User: The target is a DUF3109 family protein from the Bacteroidota/Chlorobiota group, possibly just one domain: MAQNYQIDSQLSEVRFICDLDKCKGACCTIYGDTGAPLLEEELELIAKNLDAAKEYLSERSLRYLDKYGFWMKDDLSGYATKCIRNQDCVLVYYEGDVAKCSLEKAYFQGKSDFRKPISCHLFPIRIRDNKIVYEEFHVCKPALELGEQEDLKVYQFLKEPIIRKFGDKFYDEMDSFFEKKLNK

The starting design is a 69-residue minibinder: MRPLTEKEQKLADKLKKLLKLFDKNEPTEDDVKEVLKYEKAYMPHPIDGSSRIVELLKILQKKVEEYRQ

Backbone model:
């Protein structure tokens, strides 16, 4: 692998499938000063696709974006999306009572070539001290339940963002390693 | 474990002070808000986060939940 990450065994032990009907997209709406962590290169990518995402945003979100923009500097993350009144990420829209990402909506509708911030796409997988880990977060309890019900490991559920971040070869090696461990 | 950056060390020091206030049962509402501010920091940049800071935040989050019950 181009960069030597350790891989936590919890990636193959924790079952996890996002269950948006139950969690209501809470990871995008919980209390805080900032929204999603952003890489510096993502600022331009989001800006290029922002008009497409705006098609799905409420009038309240559009006014906020017009006045304040979509990102801020953050001491921990470097950059992050803004939140409206310390709650919703500014790029959230609602389908019923479920919060969803407008960037992702535009992407699936073929109007954008940017999927969503990698921090959101890869969540709840994180890198801590050069180790790739599953990071437990209290609002995702329904995802643990659905993952157990469907018997899908978190690294399998998140195959696409793992490949996006680390590459196909990295994923195949990780998958092979975990499959060998299981067959013992 | 990698060393903390200067910004991470300042944060760790703040979190340790907050933890002492919760352990003494002396937190203010402003102290609670400070912990909640850093709760979203459970989602730090995916490439470079410290497990020590995450552990402090998890402990403090549980203290806040107990305080608010």
């Amino acid at each position: 692998m181009a960069q030597n990450y350790q891989i936590d065994s919890q990636l193959s032990e924790v079952r996890f499938i996002c269950d948006l009907d139950k969690c209501k997209g809470a990871c995008c709406t919980i209390y805080g000063d900032t929204g999603a962590p952003l890489l510096e290169e993502e600022l331009e990518l989001i800006a290029k696709n922002l008009d497409a995402a705006k098609e799905y945003l409420s009038e309240r979100s559009l006014r906020y974006l017009d006045k304040y923009g979509f990102w801020m500097k953050d001491d921990l993350s470097g950059y992050a999306t803004k939140c409206i009144r310390n709650q919703d990420c500014v790029l959230v829209y609602y389908e019923g009572d479920v919060a969803k990402c407008s960037l992702e909506k535009a992407y699936f509708q073929g109007k954008s070539d940017f999927r969503k911030p990698i921090s959101c796409h890869l969540f709840p997988i994180r890198i801590r001290d050069n180790k790739i880990v599953y990071e437990e977060f209290h609002v995702c309890k329904p995802a643990l339940e659905l993952g157990e019900q469907e018997d899908l490991k978190v690294y399998q559920f998140l195959k696409e963002p793992i490949i996006r971040k680390f590459g196909d070869k990295f994923y195949d090696e990780m998958d092979s390693f975990f499959e060998k461990k299981l067959n013992k | 474990m990698r060393p903390l950056t200067e910004k991470e060390q300042k944060l760790a020091d703040k979190l340790k002070k907050l933890l002492k206030l919760f352990d003494k049962n002396e937190p203010t509402e402003d102290d609670v808000k400070e912990v909640l501010k850093y709760e979203k920091a459970y989602m730090p940049h995916p490439i470079d986060g410290s497990s020590r800071i995450v552990e402090l935040l998890k402990i403090l989050q549980k203290k806040v939940e107990e305080y608010r019950q």

Where do they meet?

Expert: The binder's second helix lies against target Ile30, Tyr31, Asp33 and Phe137, and the following loop runs beside the target's Arg126–Arg128 strand. All structures and binding outcomes here come from computation, not measurement.

User: What do the binder mutations Pro44→Leu, Pro46→Ala and Ser50→Gly do? Both prolines graze target Arg126, and the serine grazes Arg128 and Asp129.

Expert: Predicted affinity rises, making this design the current lead. Leu44 packs against target Cys27, Ile30, Phe123 and Phe137, while the backbones of Leu44 and Ala46 hydrogen-bond to Arg126 and Arg128. Filling that hydrophobic pocket probably helps, though the three mutations are not separated.

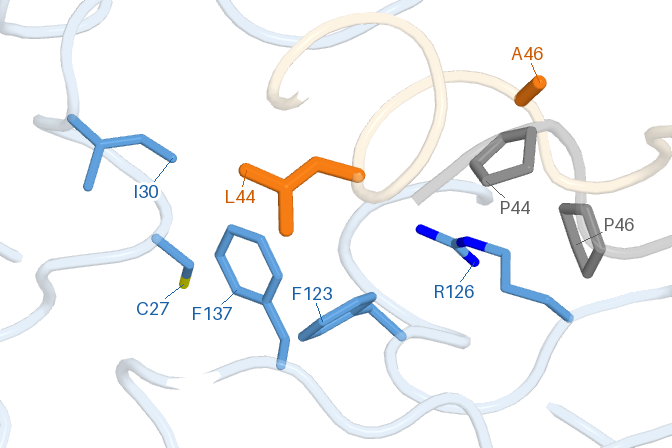
Pro44→Leu and Pro46→Ala near target Ile30, Phe123, Arg126 and Phe137, with the old binder overlaid on the new pose, old side chains gray, new ones orange and target residues blue. Dashes in these pictures mark polar contacts in a single prediction; the description keeps to bonds found in a majority of the models.

User: What about Lys33→Arg, Lys40→Asn and Ala46→Val? Lys33 rests on target Tyr31, Lys40 bonds to the Ile30 and Thr34 backbones, and Ala46 bonds to Arg128.

Expert: This design ranks lower and is set aside. Arg33 and Val46 preserve their contacts, but Asn40 trades two backbone partners for one, target Tyr31. It may be too short to replace lysine.

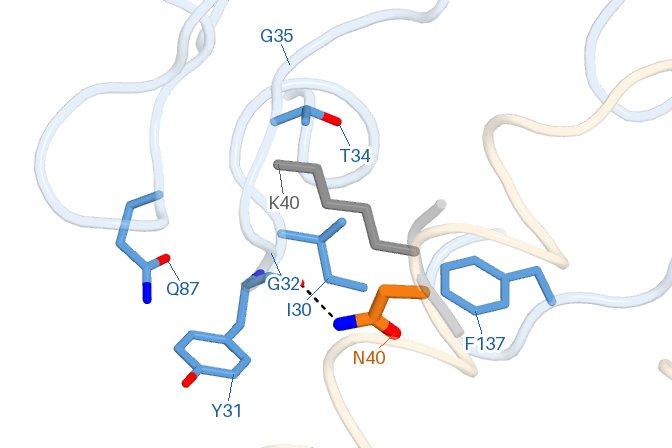
Lys40→Asn near target Ile30, Tyr31 and Thr34.

User: And Arg2→Ile, Tyr42→Leu and His45→Gly? Arg2 touches target Asp129, Tyr42 brushes Arg128, and His45 packs on Pro37 with a backbone bond to Ser119.

Expert: Predicted binding is much weaker. Ile2 still touches target Asp129 and Leu42 makes only glancing contact, while Gly45 gives up both histidine interactions, one plausible cause.

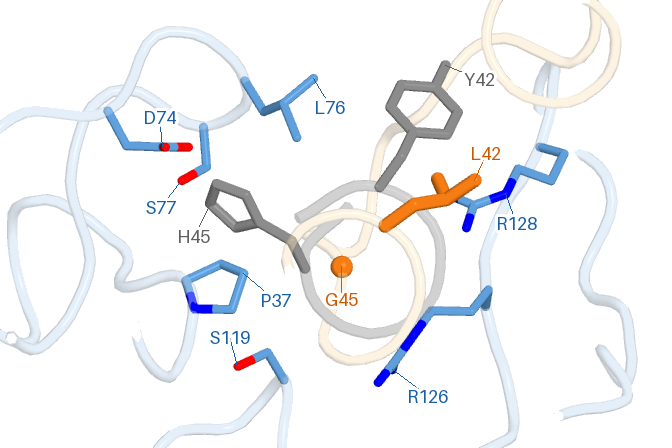
His45→Gly and Tyr42→Leu near target Pro37, Leu76, Ser119 and Arg128.

User: What does Ser51→Glu do? This third-helix serine bonds to target Asp129 through both backbone and side chain.

Expert: Predicted affinity is essentially unchanged, so the current lead stays. Glu51 retains only the backbone bond, suggesting the serine hydroxyl is dispensable.

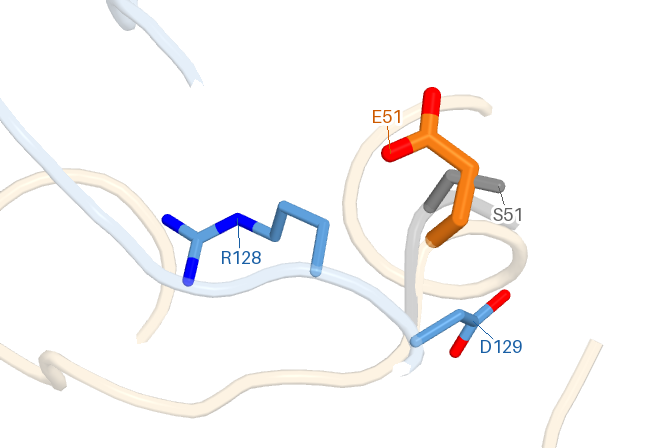
Ser51→Glu beside target Arg128 and Asp129.

User: How about Leu36→Met, His45→Asn and Ala46→Pro? Leu36 lies against target Tyr31, His45 contacts Pro37 and Ser119, and Ala46 bonds to Arg128.

Expert: Predicted affinity falls. Met36 keeps its contact, but Asn45 loses its hold. Pro46, which has no backbone NH, touches target Leu76 and Ser77 instead of bonding to Arg128. Either loss could matter.

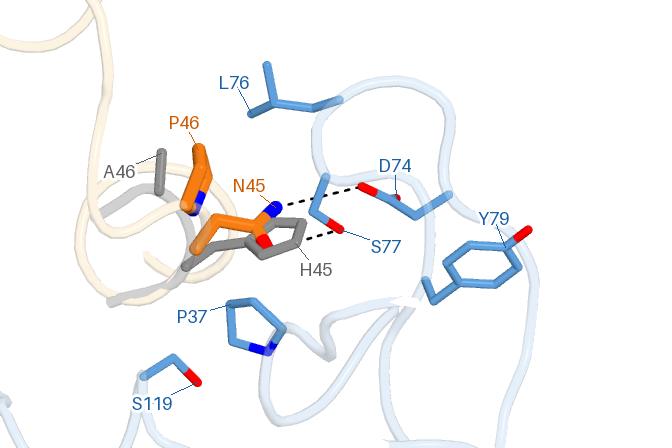
His45→Asn and Ala46→Pro near target Pro37, Leu76, Ser77 and Ser119.

User: What about Met1→Glu, Lys37→Glu and Leu44→Lys? Met1 touches target Asp129, Lys37 forms a salt bridge with Asp33, and Leu44 fills the pocket.

Expert: The design ranks far lower. Both glutamates sit near target aspartates, and Lys44 brings charge into the hydrophobic pocket, despite bonding to the Cys27 backbone. Repulsion and the cost of burying charge probably combine.

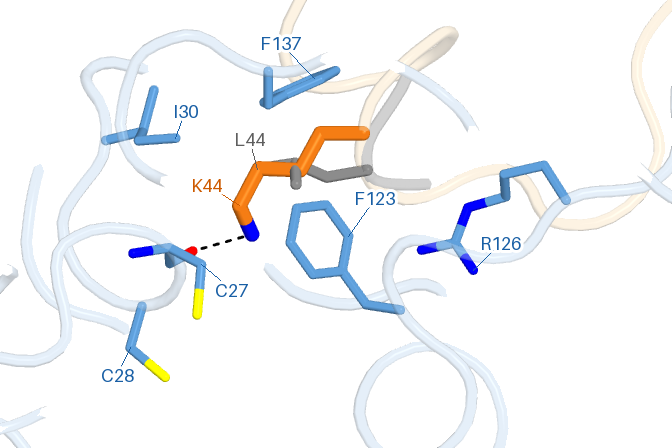
Leu44→Lys among target Cys27, Ile30, Phe123 and Phe137.

User: And Leu36→Glu, Met43→Gly and Asp48→Glu? Leu36 contacts target Tyr31, Met43 skims Arg128 and Glu135, and Asp48 touches Ile127.

Expert: Predicted binding is far weaker, with no reliable placement of the binder. Lost hydrophobic packing or a glycine-loosened helix could contribute, but there are no new contacts to interpret.

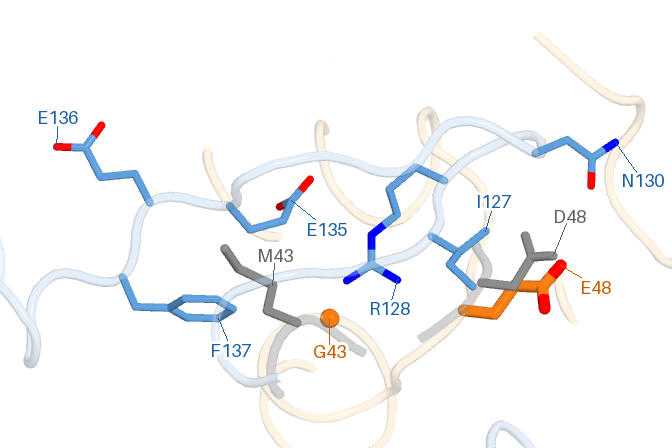
Met43→Gly and Asp48→Glu near target Ile127, Arg128 and Glu135.

User: What does Leu44→Pro do alone? The leucine sits in the pocket and bonds to target Arg126 through its backbone.

Expert: Predicted affinity falls sharply, and the pose becomes uncertain. This single reversal shows that the current lead depends on position 44, probably because proline cannot reach as far and constrains the backbone.

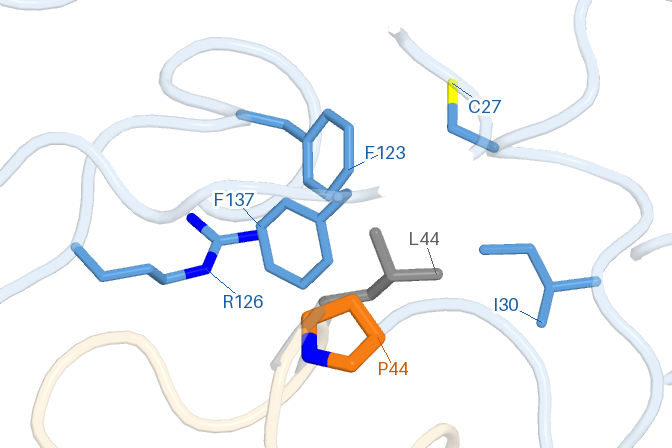
Leu44→Pro by target Cys27, Ile30, Phe123, Arg126 and Phe137.

User: How about Lys7→His, Leu36→Ile and Glu39→Leu? Lys7 grazes target Asp75, Leu36 meets Tyr31, and Glu39 lies against Phe137.

Expert: It ranks lower. His7 packs against target Asp75 and Ile36 keeps Tyr31, but Leu39 finds no consistent partner. That loss, or the vanished bond from binder His45 to target Ser119, may be responsible.

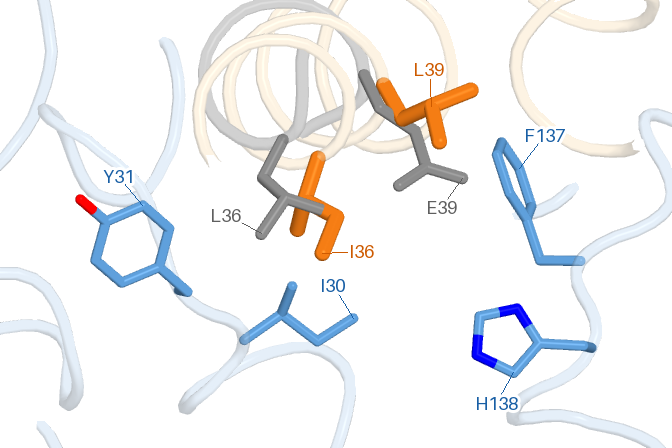
Leu36→Ile and Glu39→Leu near target Tyr31, Phe137 and His138.

User: And Tyr42→Arg? The tyrosine only brushes target Arg128.

Expert: Predicted binding is much weaker. Arg42 reaches target Phe137, while binder Lys33, Lys40 and Leu44 each lose a contact, though Lys40 gains others. The tyrosine may help seat the helix, but the contacts do not clearly explain so large a drop.

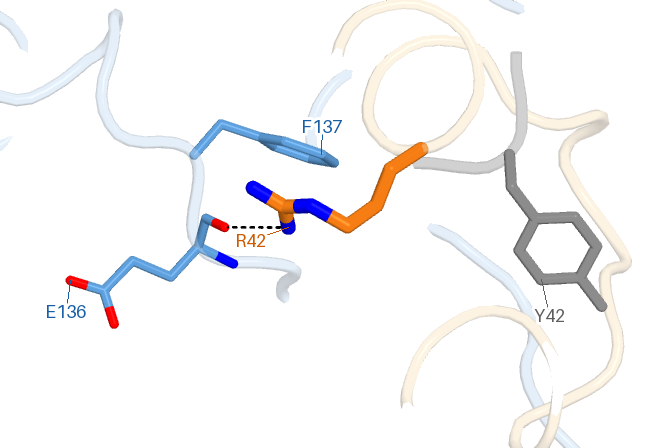
Tyr42→Arg beside target Glu136 and Phe137.

User: What about Met1→Arg? The methionine touches target Asp129.

Expert: The design ranks about level and is not carried forward. Arg1 makes the same contact without a salt bridge, perhaps because the chain end is flexible.

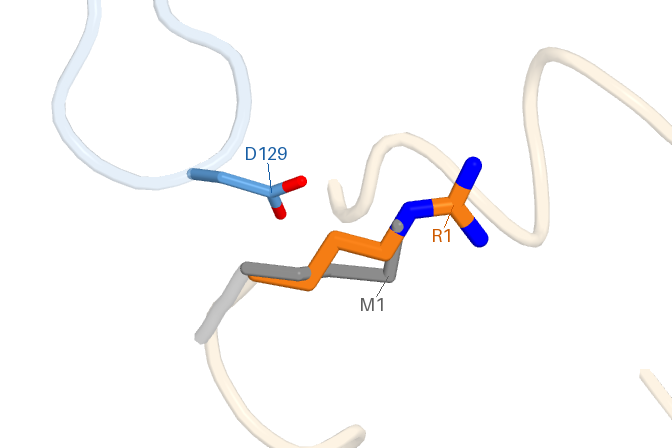
Met1→Arg beside target Asp129.

User: What do Tyr38→Phe, Ala41→Lys and Ser51→Gly do? Tyr38 packs against target Leu76, Ala41 grazes it, and Ser51 bonds to Asp129.

Expert: Predicted binding is stronger, and this becomes the current lead. Lys41 forms salt bridges with target Asp33 and Asp74 and packs against Thr34 and Leu76, while binder Lys37 loses its own bridge. Phe38 has no consistent contact here, and Gly51 keeps the backbone bond. Lysine's fit to the acidic patch is the likeliest reason, though it is not isolated.

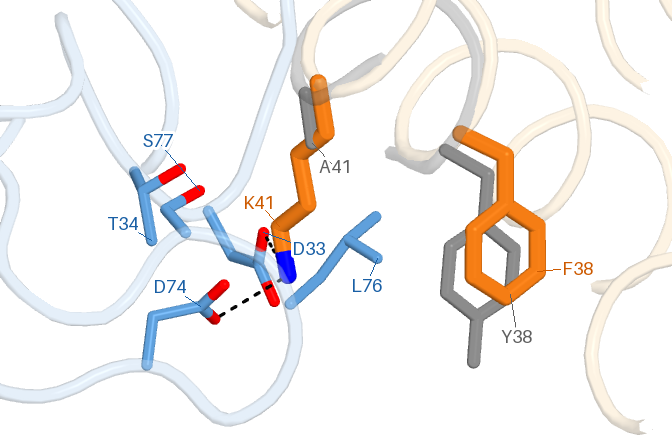
Ala41→Lys and Tyr38→Phe near target Asp33, Thr34, Asp74 and Leu76.

User: And Met43→Val? The methionine now lies against target Phe137, its backbone bonded to Arg128.

Expert: Predicted affinity rises, giving a new current lead. Val43 keeps both contacts and adds packing against target Glu135, while binder Lys58 gains a bond to the Glu136 backbone. The compact side chain may let the surfaces settle closer.

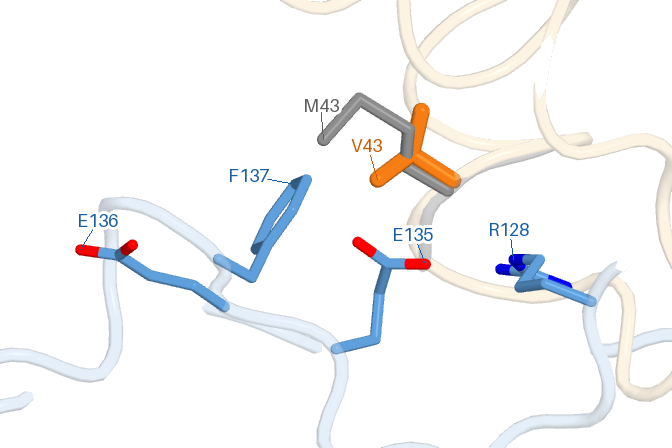
Met43→Val among target Arg128, Glu135, Glu136 and Phe137.

User: How about Leu44→Ala, His45→Pro and Gln61→Asn? Leu44 fills the pocket, His45 covers target Gly35 to Pro37, and Gln61 touches His138.

Expert: This design ranks far lower and has no dependable pose. Alanine would leave the pocket underfilled and proline could distort the helix end, though their effects cannot be separated.

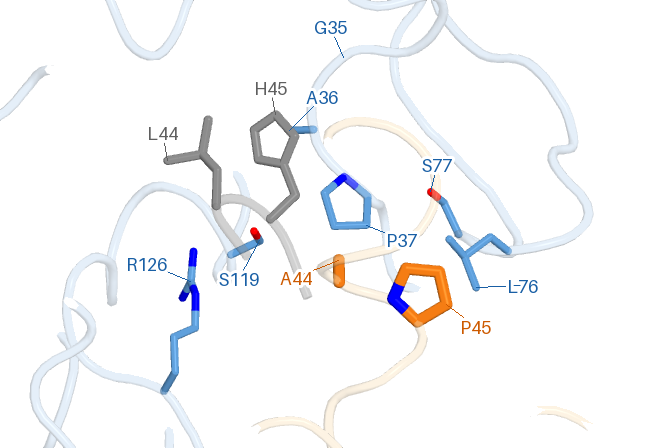
His45→Pro and Leu44→Ala, overlaid on the earlier pose, near target Pro37, Ser119 and Arg126.

User: What about Phe38→Met, His45→Ile and Ile47→Trp? Phe38 now contacts target Leu76, and His45 contacts Pro37 and Ser119. Ile47 nestles among Ile118, Leu122 and Ile127, with backbone bonds to Ile127 and Arg128.

Expert: Predicted affinity falls steeply. Met38 loses its contact, Ile45 shifts to target Arg128, and Trp47 reaches Lys165 but forfeits both backbone bonds. Its bulk may push the loop off the strand.

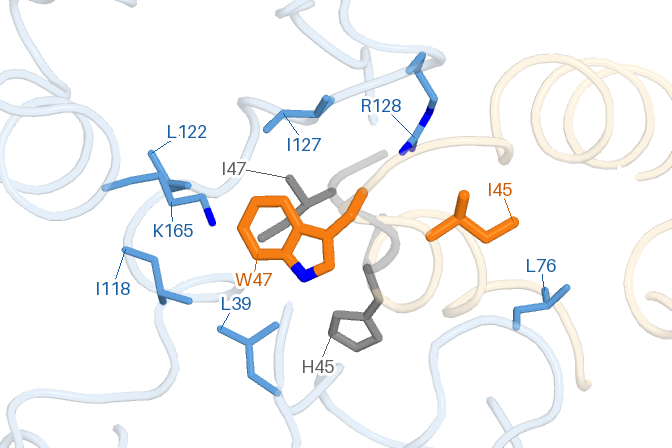
Ile47→Trp and His45→Ile near target Leu122, Ile127, Arg128 and Lys165.

User: And Met1→Ile, Lys33→Asp and Lys40→Glu? Met1 touches target Asp129, Lys33 rests on Tyr31, and Lys40 bonds to the Ile30 and Thr34 backbones.

Expert: Predicted binding is far weaker, and no trustworthy pose emerges. Glutamate cannot donate lysine's hydrogen bonds, and two new acids near target Asp33 may be repelled.

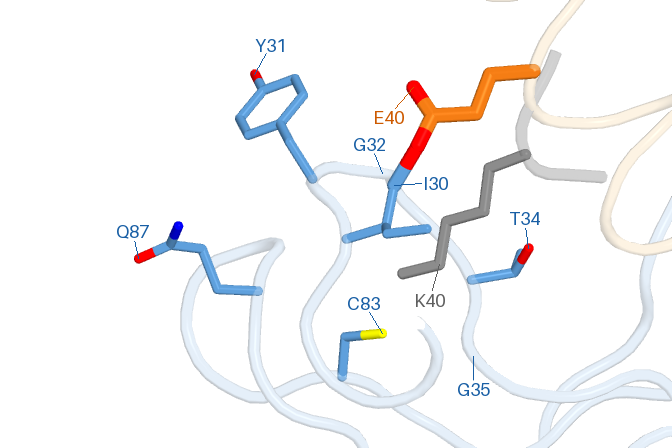
Lys40→Glu near target Ile30, Tyr31 and Thr34.

User: Which design comes out best?

Expert: The Met43→Val design, which also carries Tyr38→Phe, Ala41→Lys, Pro44→Leu, Pro46→Ala, Ser50→Gly and Ser51→Gly. It ranks far higher than the start, with a confidently predicted interface.

Its sequence is: MRPLTEKEQKLADKLKKLLKLFDKNEPTEDDVKEVLKFEKKYVLHAIDGGGRIVELLKILQKKVEEYRQ

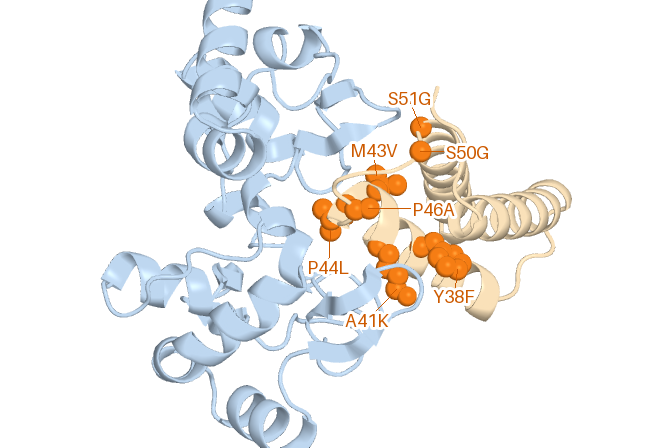
The final complex, with the target pale blue, the binder pale orange and side chains that differ from the start as orange spheres.

User: What does this target want from a binder?

Expert: The predictions favor leucine at binder position 44, in the pocket formed by target Cys27, Ile30, Phe123 and Phe137, with compact Val43 and Tyr42 alongside. Evidence from combined mutations also supports His45 against target Pro37, Ala46 and Ile47 with their backbones bonded to the target strand, Lys40 reaching the Ile30 and Thr34 backbones, and Lys41 bridging Asp33 and Asp74. Binder positions 1 and 51 appear tolerant.

The predictions disfavor proline at binder position 44 and arginine at 42. Less certainly, they argue against a small or charged residue at 44, replacing His45, proline at 46, bulk at 47, and acidic side chains near target Asp33.